Minibinder substitutions against a Brevibacterium PKD domain-containing protein

A lone arginine adds a positive charge to a largely hydrophobic site on the target, a PKD domain-containing protein from Brevibacterium. The binder is a mostly helical chain of 73 residues. All structures and binding outcomes here are computational estimates, and none has been measured.

Target sequence: MTNRRTAFWADASVRYIDLTLFDIPVRVRATPVAYAWDFGDGTTERTTSPGSRPRSVQDARIHHTYSEPGIVTVTLTTYYAGMYSVDGGPWLTIPGQAAVPSAPLELEVFRYHRFLVEEDCLDSPDSPDCSAPEG

Starting binder: NTIREALQVFAYMVFARYFKRLPKGEPFDFDPSVYDGFSPEELAELDRQLDAAIESDPEARALFGELAEDDDE

Predicted starting complex, target first:
């Protein structure tokens, strides 16, 4: 909807990978630490918070208001930092970060104020006003 | 190369492979010095060790989506 907030949030799951090199167990931990949003209308935003699914779009932590109706392609790039532990030892930093783009999300923006179709993102996650790109 | 350096490179390879992407020239904070002191052949051996570790562990096979058996691209 033009002139109304569209809410966005990301999956912030930490991932663990356990593997062995030369009979030594190595545990890798991948933690999301930054999010680059491309809202598809020339606007981008970088956040360090994934946001959260809000109760309503008015309460969204991460949101964007579109000024033109149409279809936009939204992309989220999630940046992961890694750490590793050798044989249950202390966590050590893996140098660098992984930048992981989501699949493009096509979002339809409606051009005028109609009755709100969905305002509660917890009950209607597929609402055009509520979006969480999948990576 | 010490075993500590090899473990760091292995951990980096696990991290990069998990996302099915290596850091591009555009990603932040990529530190190419992770590979300092390693020849292409040594890096290829660590990569083969990663393949073997994934293949031998059913949980790792599921986590990486498919067997690390063939596909190099």
């Amino acid at each position: 909807m033009t002139n109304r907030r569209t809410a966005f949030w990301a999956d912030a799951s930490v991932r663990y990978i356990d593997l062995t090199l030369f009979d030594i167990p190595v545990r890798v931990r991948a933690t999301p630490v930054a999010y680059a949003w491309d809202f598809g209308d020339g606007t981008t935003e970088r956040t360090t918070s994934p946001g959260s699914r809000p109760r309503s779009v008015q309460d969204a932590r991460i949101h964007h208001t579109y000024s033109e109706p149409g279809i936009v392609t939204v992309t989220l790039t999630t940046y992961y930092a890694g750490m590793y532990s050798v044989d249950g030892g202390p966590w050590l930093t893996i140098p660098g970060q992984a930048a992981v783009p989501s699949a493009p999300l096509e979002l339809e923006v409606f051009r005028y104020h109609r009755f709100l179709v969905e305002e509660d993102c917890l009950d209607s996650p597929d609402s055009p006003d509520c979006s969480a790109p999948e990576g | 190369n010490t075993i500590r350096e090899a473990l760091q490179v292995f951990a980096y390879m696990v991290f990069a492979r998990y996302f099915k992407r290596l850091p591009k020239g555009e990603p932040f904070d990529f530190d190419p010095s992770v590979y300092d002191g390693f020849s292409p052949e040594e890096l290829a051996e660590l990569d083969r060790q990663l393949d073997a570790a994934i293949e031998s562990d059913p949980e790792a096979r599921a986590l990486f989506g498919e067997l690390a058996e063939d596909d190099d691209e």

The binder's first helix lies across the target's strands, with Y18 reaching that arginine, target R15. Its third and fourth helices cover target I17, L19, L21 and F22. Each mutant is made from and compared with the working design, the best one so far.

With V34S and I54Y, predicted binding is far weaker. Binder V34 rests on target P95 and I54 on target L19, but the mutant has no reliable pose. Serine offers less hydrophobic surface and tyrosine needs more room, so either could be responsible.

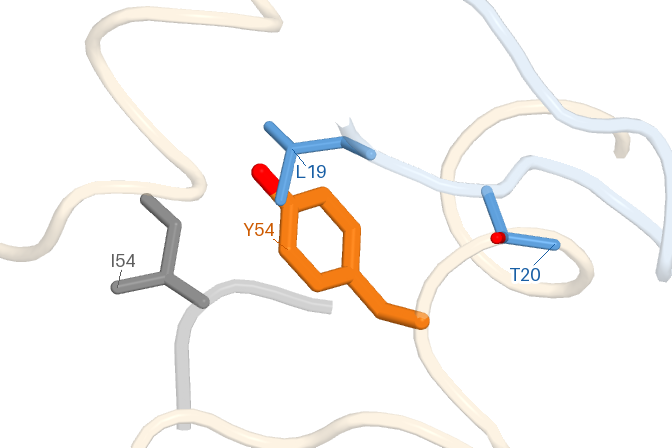
I54Y near target L19 and T20, overlaid on the earlier pose, with the old side chain gray, the new one orange and target residues blue. Dashes in these pictures mark polar contacts in a single prediction; a bond that most other predictions lack is treated as absent in the text.

L46F with A53H makes the modelled interface deteriorate sharply. In the third helix, L46 grazes target L21 and A53 sits against target L19. The added rings may crowd these spots, though no dependable placement emerges to show it.

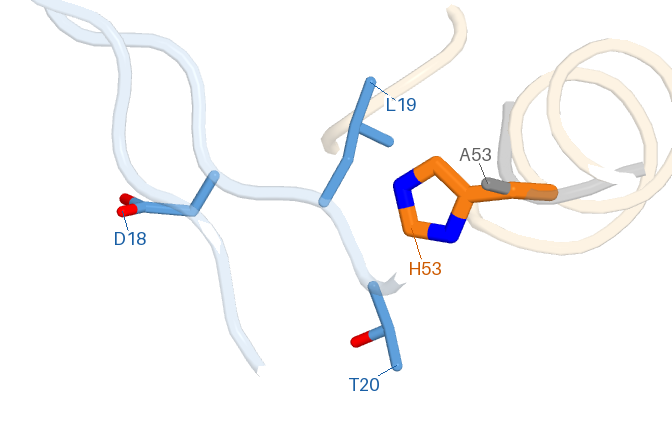
A53H near target D18, L19 and T20, overlaid on the earlier pose.

R21W and F28L leave predicted binding about level. Tryptophan reaches target A98 and V100, where arginine has no steady contact, while leucine gives up the phenylalanine's contact with target Y79. Gain and loss may cancel, and neither substitution is kept.

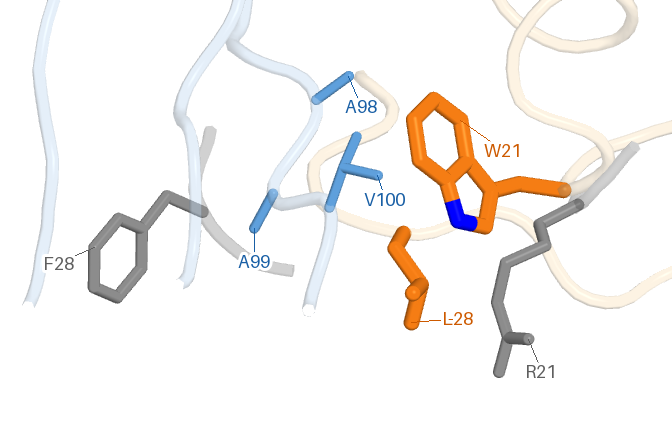
F28L and R21W near target A98, A99 and V100, with the old binder overlaid on the new pose.

Combining L7N and A53K gives much weaker predicted binding, and the pose becomes uncertain. Binder L7 lies against target L21 and V86, a nonpolar setting that probably suits asparagine poorly. Lysine also brings a charge beside target L19, so the cause is unresolved.

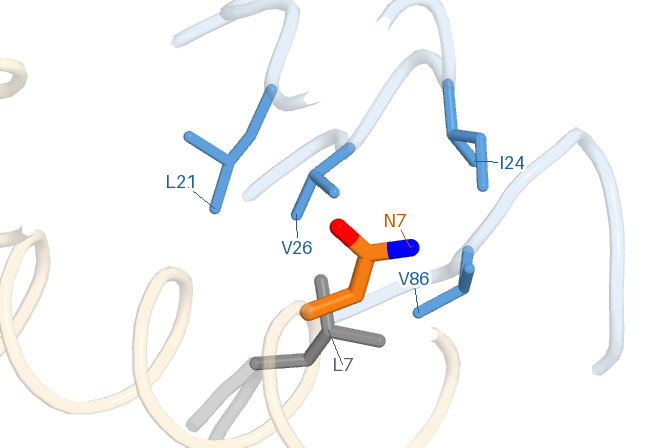
L7N with target L21, I24, V26 and V86.

With Q8F and P27L, the modelled interface improves. In the first helix, phenylalanine keeps the glutamine's contact with target Y84 and adds P95, both good partners for an aromatic ring. Binder I3 and L7 also gain target I24, and Y12 gains target P95 as D31 loses it. Position 27 stays peripheral, which points to F8 without isolating it. Both substitutions enter the working design.

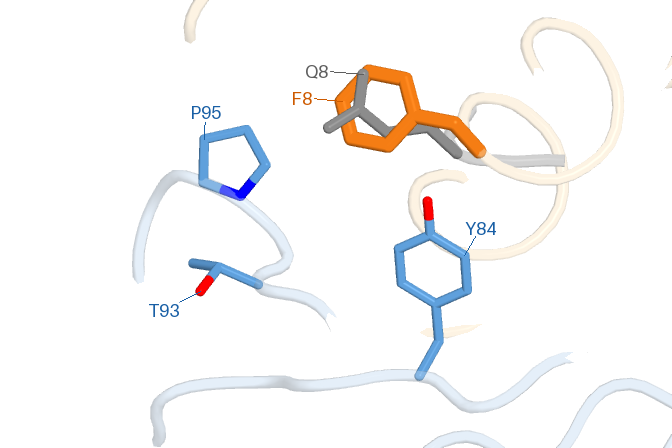
Q8F with target Y84, T93 and P95.

F15N alone makes predicted binding far weaker. The phenylalanine occupies a broad pocket that includes target V28, A81, G82, I94, Q97 and A98. Asparagine only brushes target P95, and the binder shifts, with L7 leaving target L21 and I24. A small polar group apparently cannot replace this anchor.

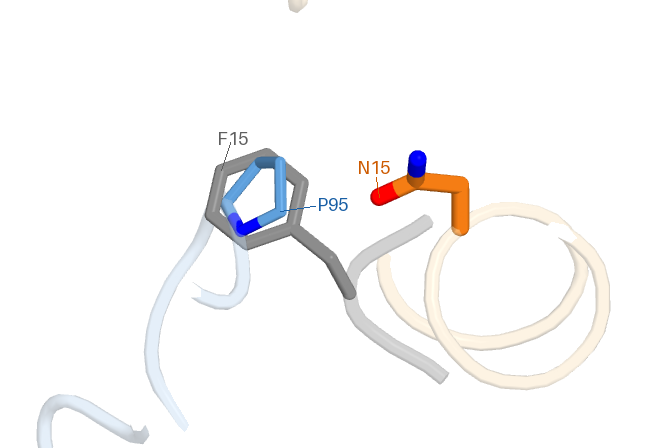
F15N near target P95, with the old binder overlaid on the new pose.

Predicted binding hardly changes with V14A. Valine nestles among target I17, L19 and V28, which the shorter alanine only skims. The contacts do not explain why this loss is tolerated, and V14 stays.

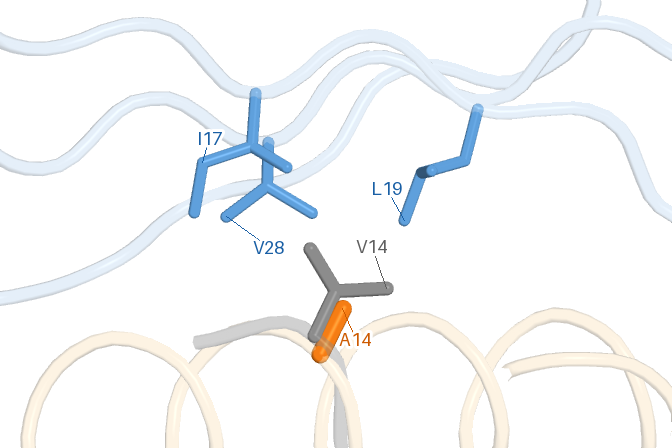
V14A with target I17, L19 and V28.

F8Y together with F19Y causes a large deterioration of the modelled interface, leaving no trustworthy pose. Each ring gains just a hydroxyl. F8 lies on target Y84 and P95, and F19 among target A30, Y80, A98 and V100, so at least one setting may lack room or a hydrogen-bond partner for it.

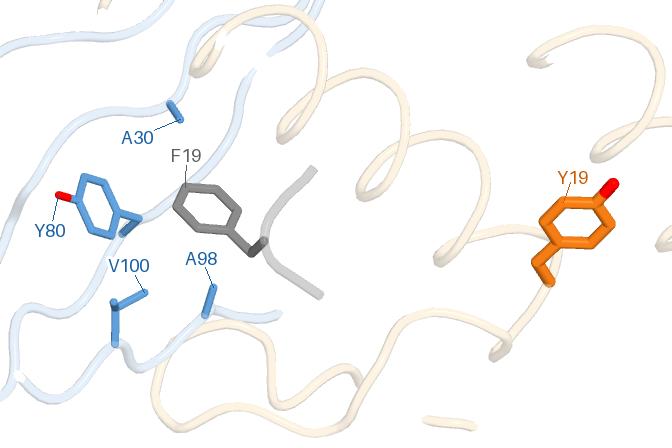
F19Y near target A30, Y80, A98 and V100, overlaid on the earlier pose.

For F28I with A53Q, predicted binding is stronger. In the binder's short strand, isoleucine retains target Y79 and the backbone hydrogen bond to target Q97, and trades target A98 for A99. Glutamine still covers target L19 and adds hydrogen bonds to target T20, including its backbone. These bonds are a plausible source of the gain, although isoleucine also suits strands well. Both are carried forward.

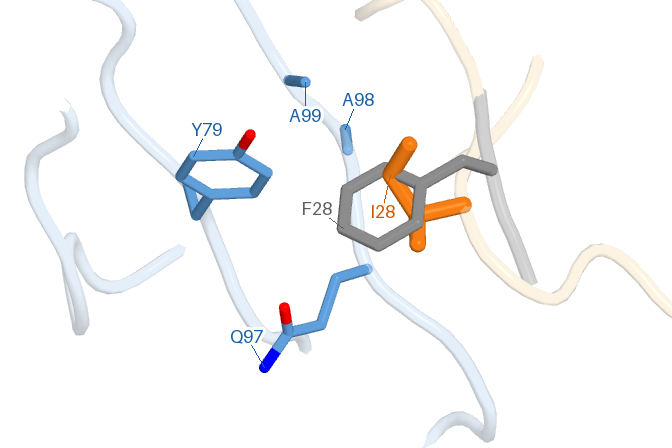
F28I with target Y79, Q97, A98 and A99.

Under F15Y and F19Q, the modelled interface deteriorates severely and no pose is convincing. The two phenylalanines fill adjoining hollows that share target A98. Both replacements bring polar groups into this mostly nonpolar area, and glutamine also removes a ring, but their effects cannot be separated.

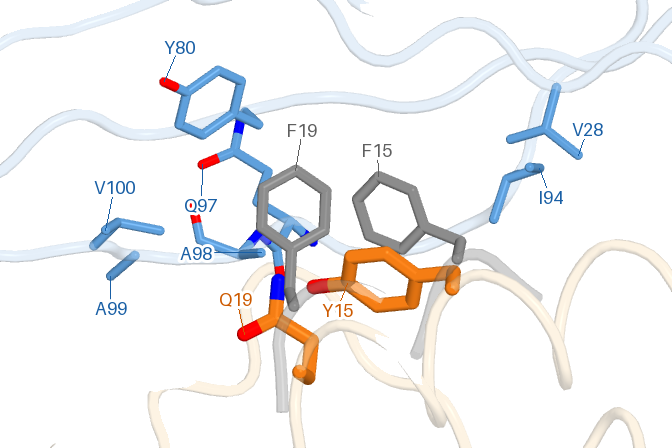
F15Y and F19Q near target V28, Y80, I94, A98 and V100, overlaid on the earlier pose.

L7F and F10L weaken predicted binding. The larger F7 adds target F22 and V26, but L10 loses the old ring's contacts with target L19, T20 and V26. Binder Q53 also loses a hydrogen bond to target T20. Moving the ring one turn along the helix seems to disturb the fit to this strand.

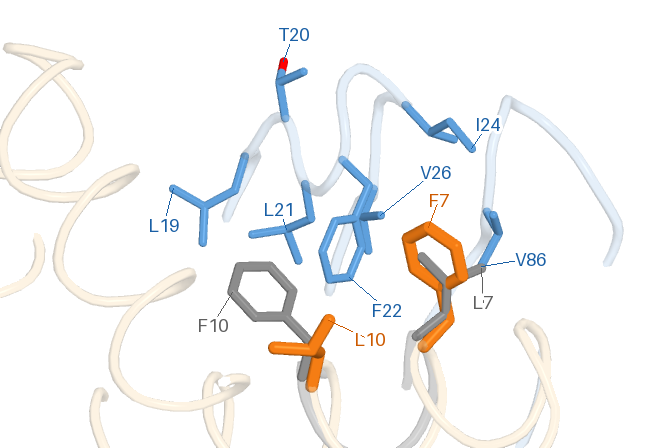
L7F and F10L with target L19, T20, L21, F22, I24, V26 and V86.

When V14A is paired with E45G, the modelled interface deteriorates. Alanine again only skims its neighbours, glycine drops a faint contact with target F22, and binder F10 slips off target T20 and V26. Since V14A alone was neutral, glycine may be loosening the third helix, though the working design has changed in between.

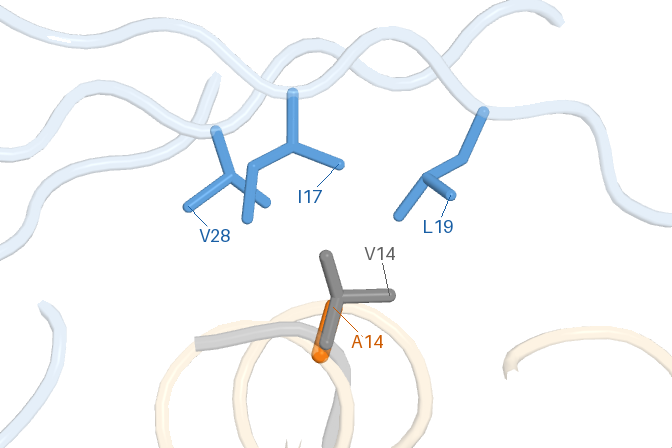
V14A with target I17, L19 and V28.

Q49L with L63M yields essentially unchanged predicted binding. Leucine keeps the contacts with target L21 and F22 but cannot make the glutamine's hydrogen bond to the F22 backbone. Methionine takes over on target I17. Hydrophobic coverage seems sufficient here, and neither substitution is adopted.

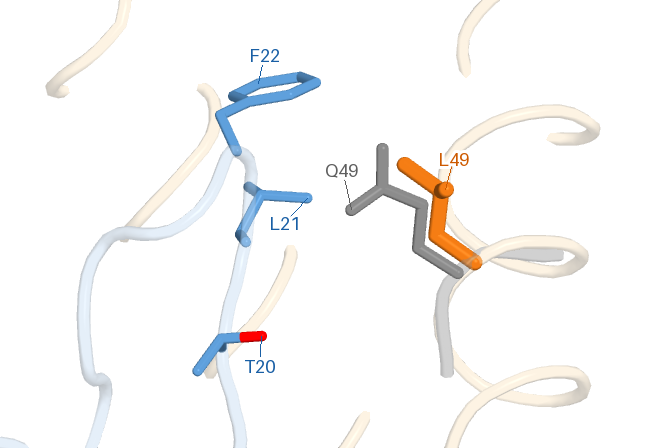
Q49L with target T20, L21 and F22.

Predicted binding is much weaker with Y18L and I28M. Tyrosine lies along target R15 and I17 and hydrogen-bonds to the arginine, whereas leucine merely brushes target A30. Position 28 loses target Y79 and its backbone bond to target Q97. Either loss could matter.

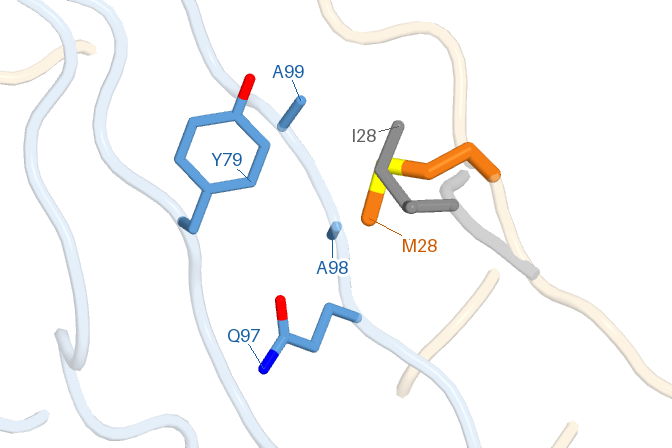
I28M with target Y79, Q97, A98 and A99.

V14P and P23L make the modelled interface deteriorate greatly, with no credible pose. P23 is a loop residue only just within reach of target P101, while V14 faces target I17, L19 and V28 from mid-helix. Proline lacks the amide hydrogen needed there, making a distorted helix the likelier explanation.

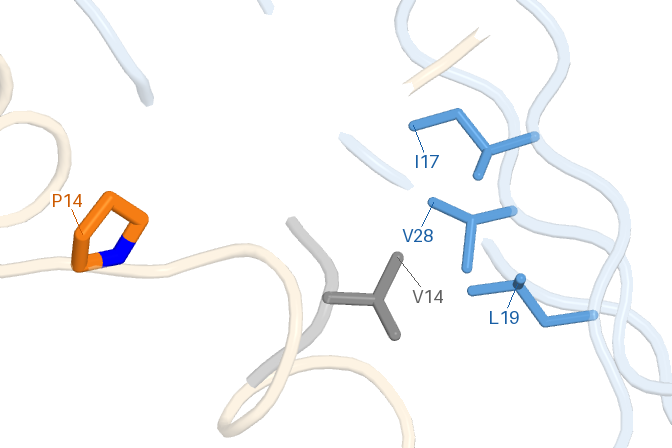
V14P near target I17, L19 and V28, overlaid on the earlier pose.

The mutant with Y18D and E45V has far weaker predicted binding. Aspartate forms a salt bridge with target R15 and still meets target I17, but the ring's packing along the arginine is gone. Valine makes no steady contact, and binder Q49 loses target F22. Charge pairing may be a poor exchange for the ring, although E45V could contribute.

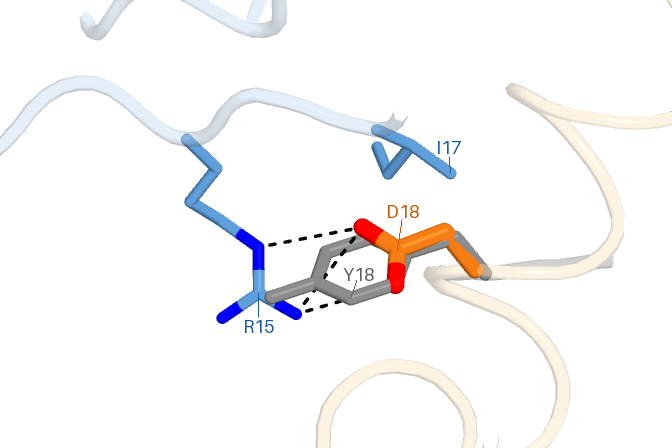
Y18D with target R15 and I17.

With A6V and A60Q, the modelled interface deteriorates. Valine, like alanine, stays at the fringe of target L21. In the fourth helix, glutamine turns a faint contact with target L19 into a firm one and hydrogen-bonds to the backbone of target D18. Binder F10 loses target T20, but otherwise the contacts offer little explanation.

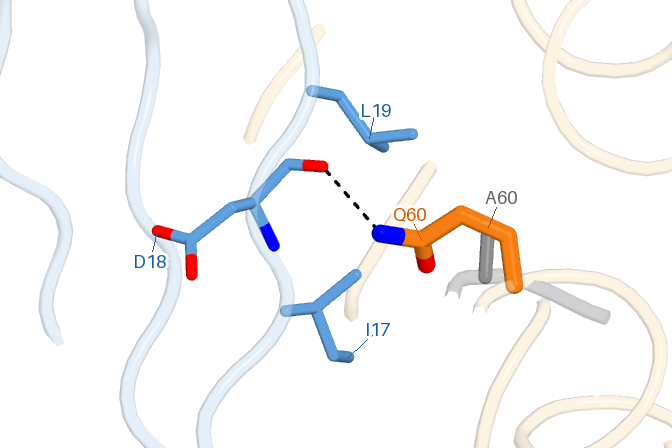
A60Q with target I17, D18 and L19.

K24G on its own gives stronger predicted binding. The loop lysine rests on target P101, while glycine only grazes it and A99, and binder F64 gains target L19. Glycine may let the loop turn more comfortably into the short strand, an inference the contacts cannot confirm. It joins the working design.

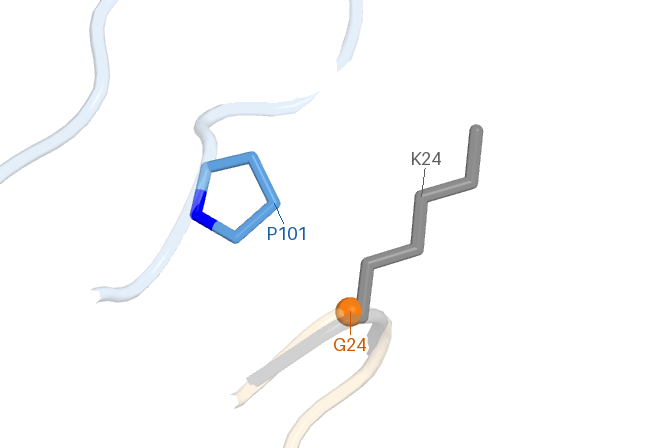
K24G with target P101.

The best design overall carries Q8F, K24G, P27L, F28I and A53Q. Its modelled interface is confident, and its predicted binding is far stronger than that of the starting binder.

Final binder: NTIREALFVFAYMVFARYFKRLPGGELIDFDPSVYDGFSPEELAELDRQLDAQIESDPEARALFGELAEDDDE

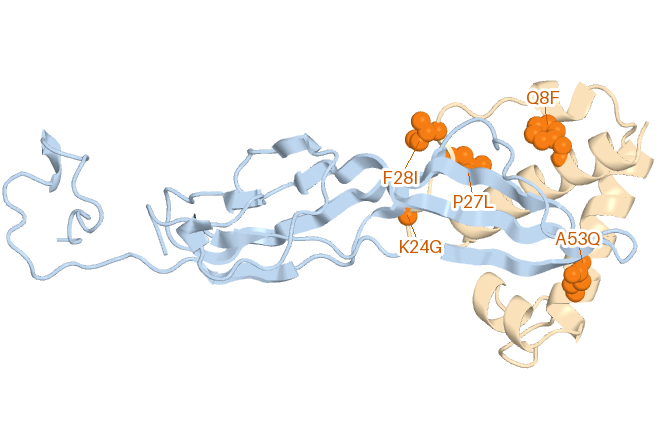
The final complex, with the target pale blue, the binder pale orange and side chains that differ from the start as orange spheres.

The predictions favor an intact first helix with a hydrophobic face. Binder F15, in the pocket between target V28, I94 and A98, has the most direct support. Evidence from paired substitutions also favors phenylalanine at 8 on target Y84 and P95, at 10 on target L19 to L21, and at 19 by target Y80 and V100. It likewise supports leucine at 7 and tyrosine at 18 against target R15, while position 14 accepts valine or, on its own, alanine.

Around this core, the predictions favor glycine at 24, isoleucine at 28 with a backbone bond to target Q97, and glutamine at 53 bonding to target T20. Positions 49 and 63 tolerate other side chains that preserve their packing. They argue against polar groups at 7, 15 and 19, proline within the first helix, and assuming that an extra hydrogen bond or salt bridge will make up for disturbed packing.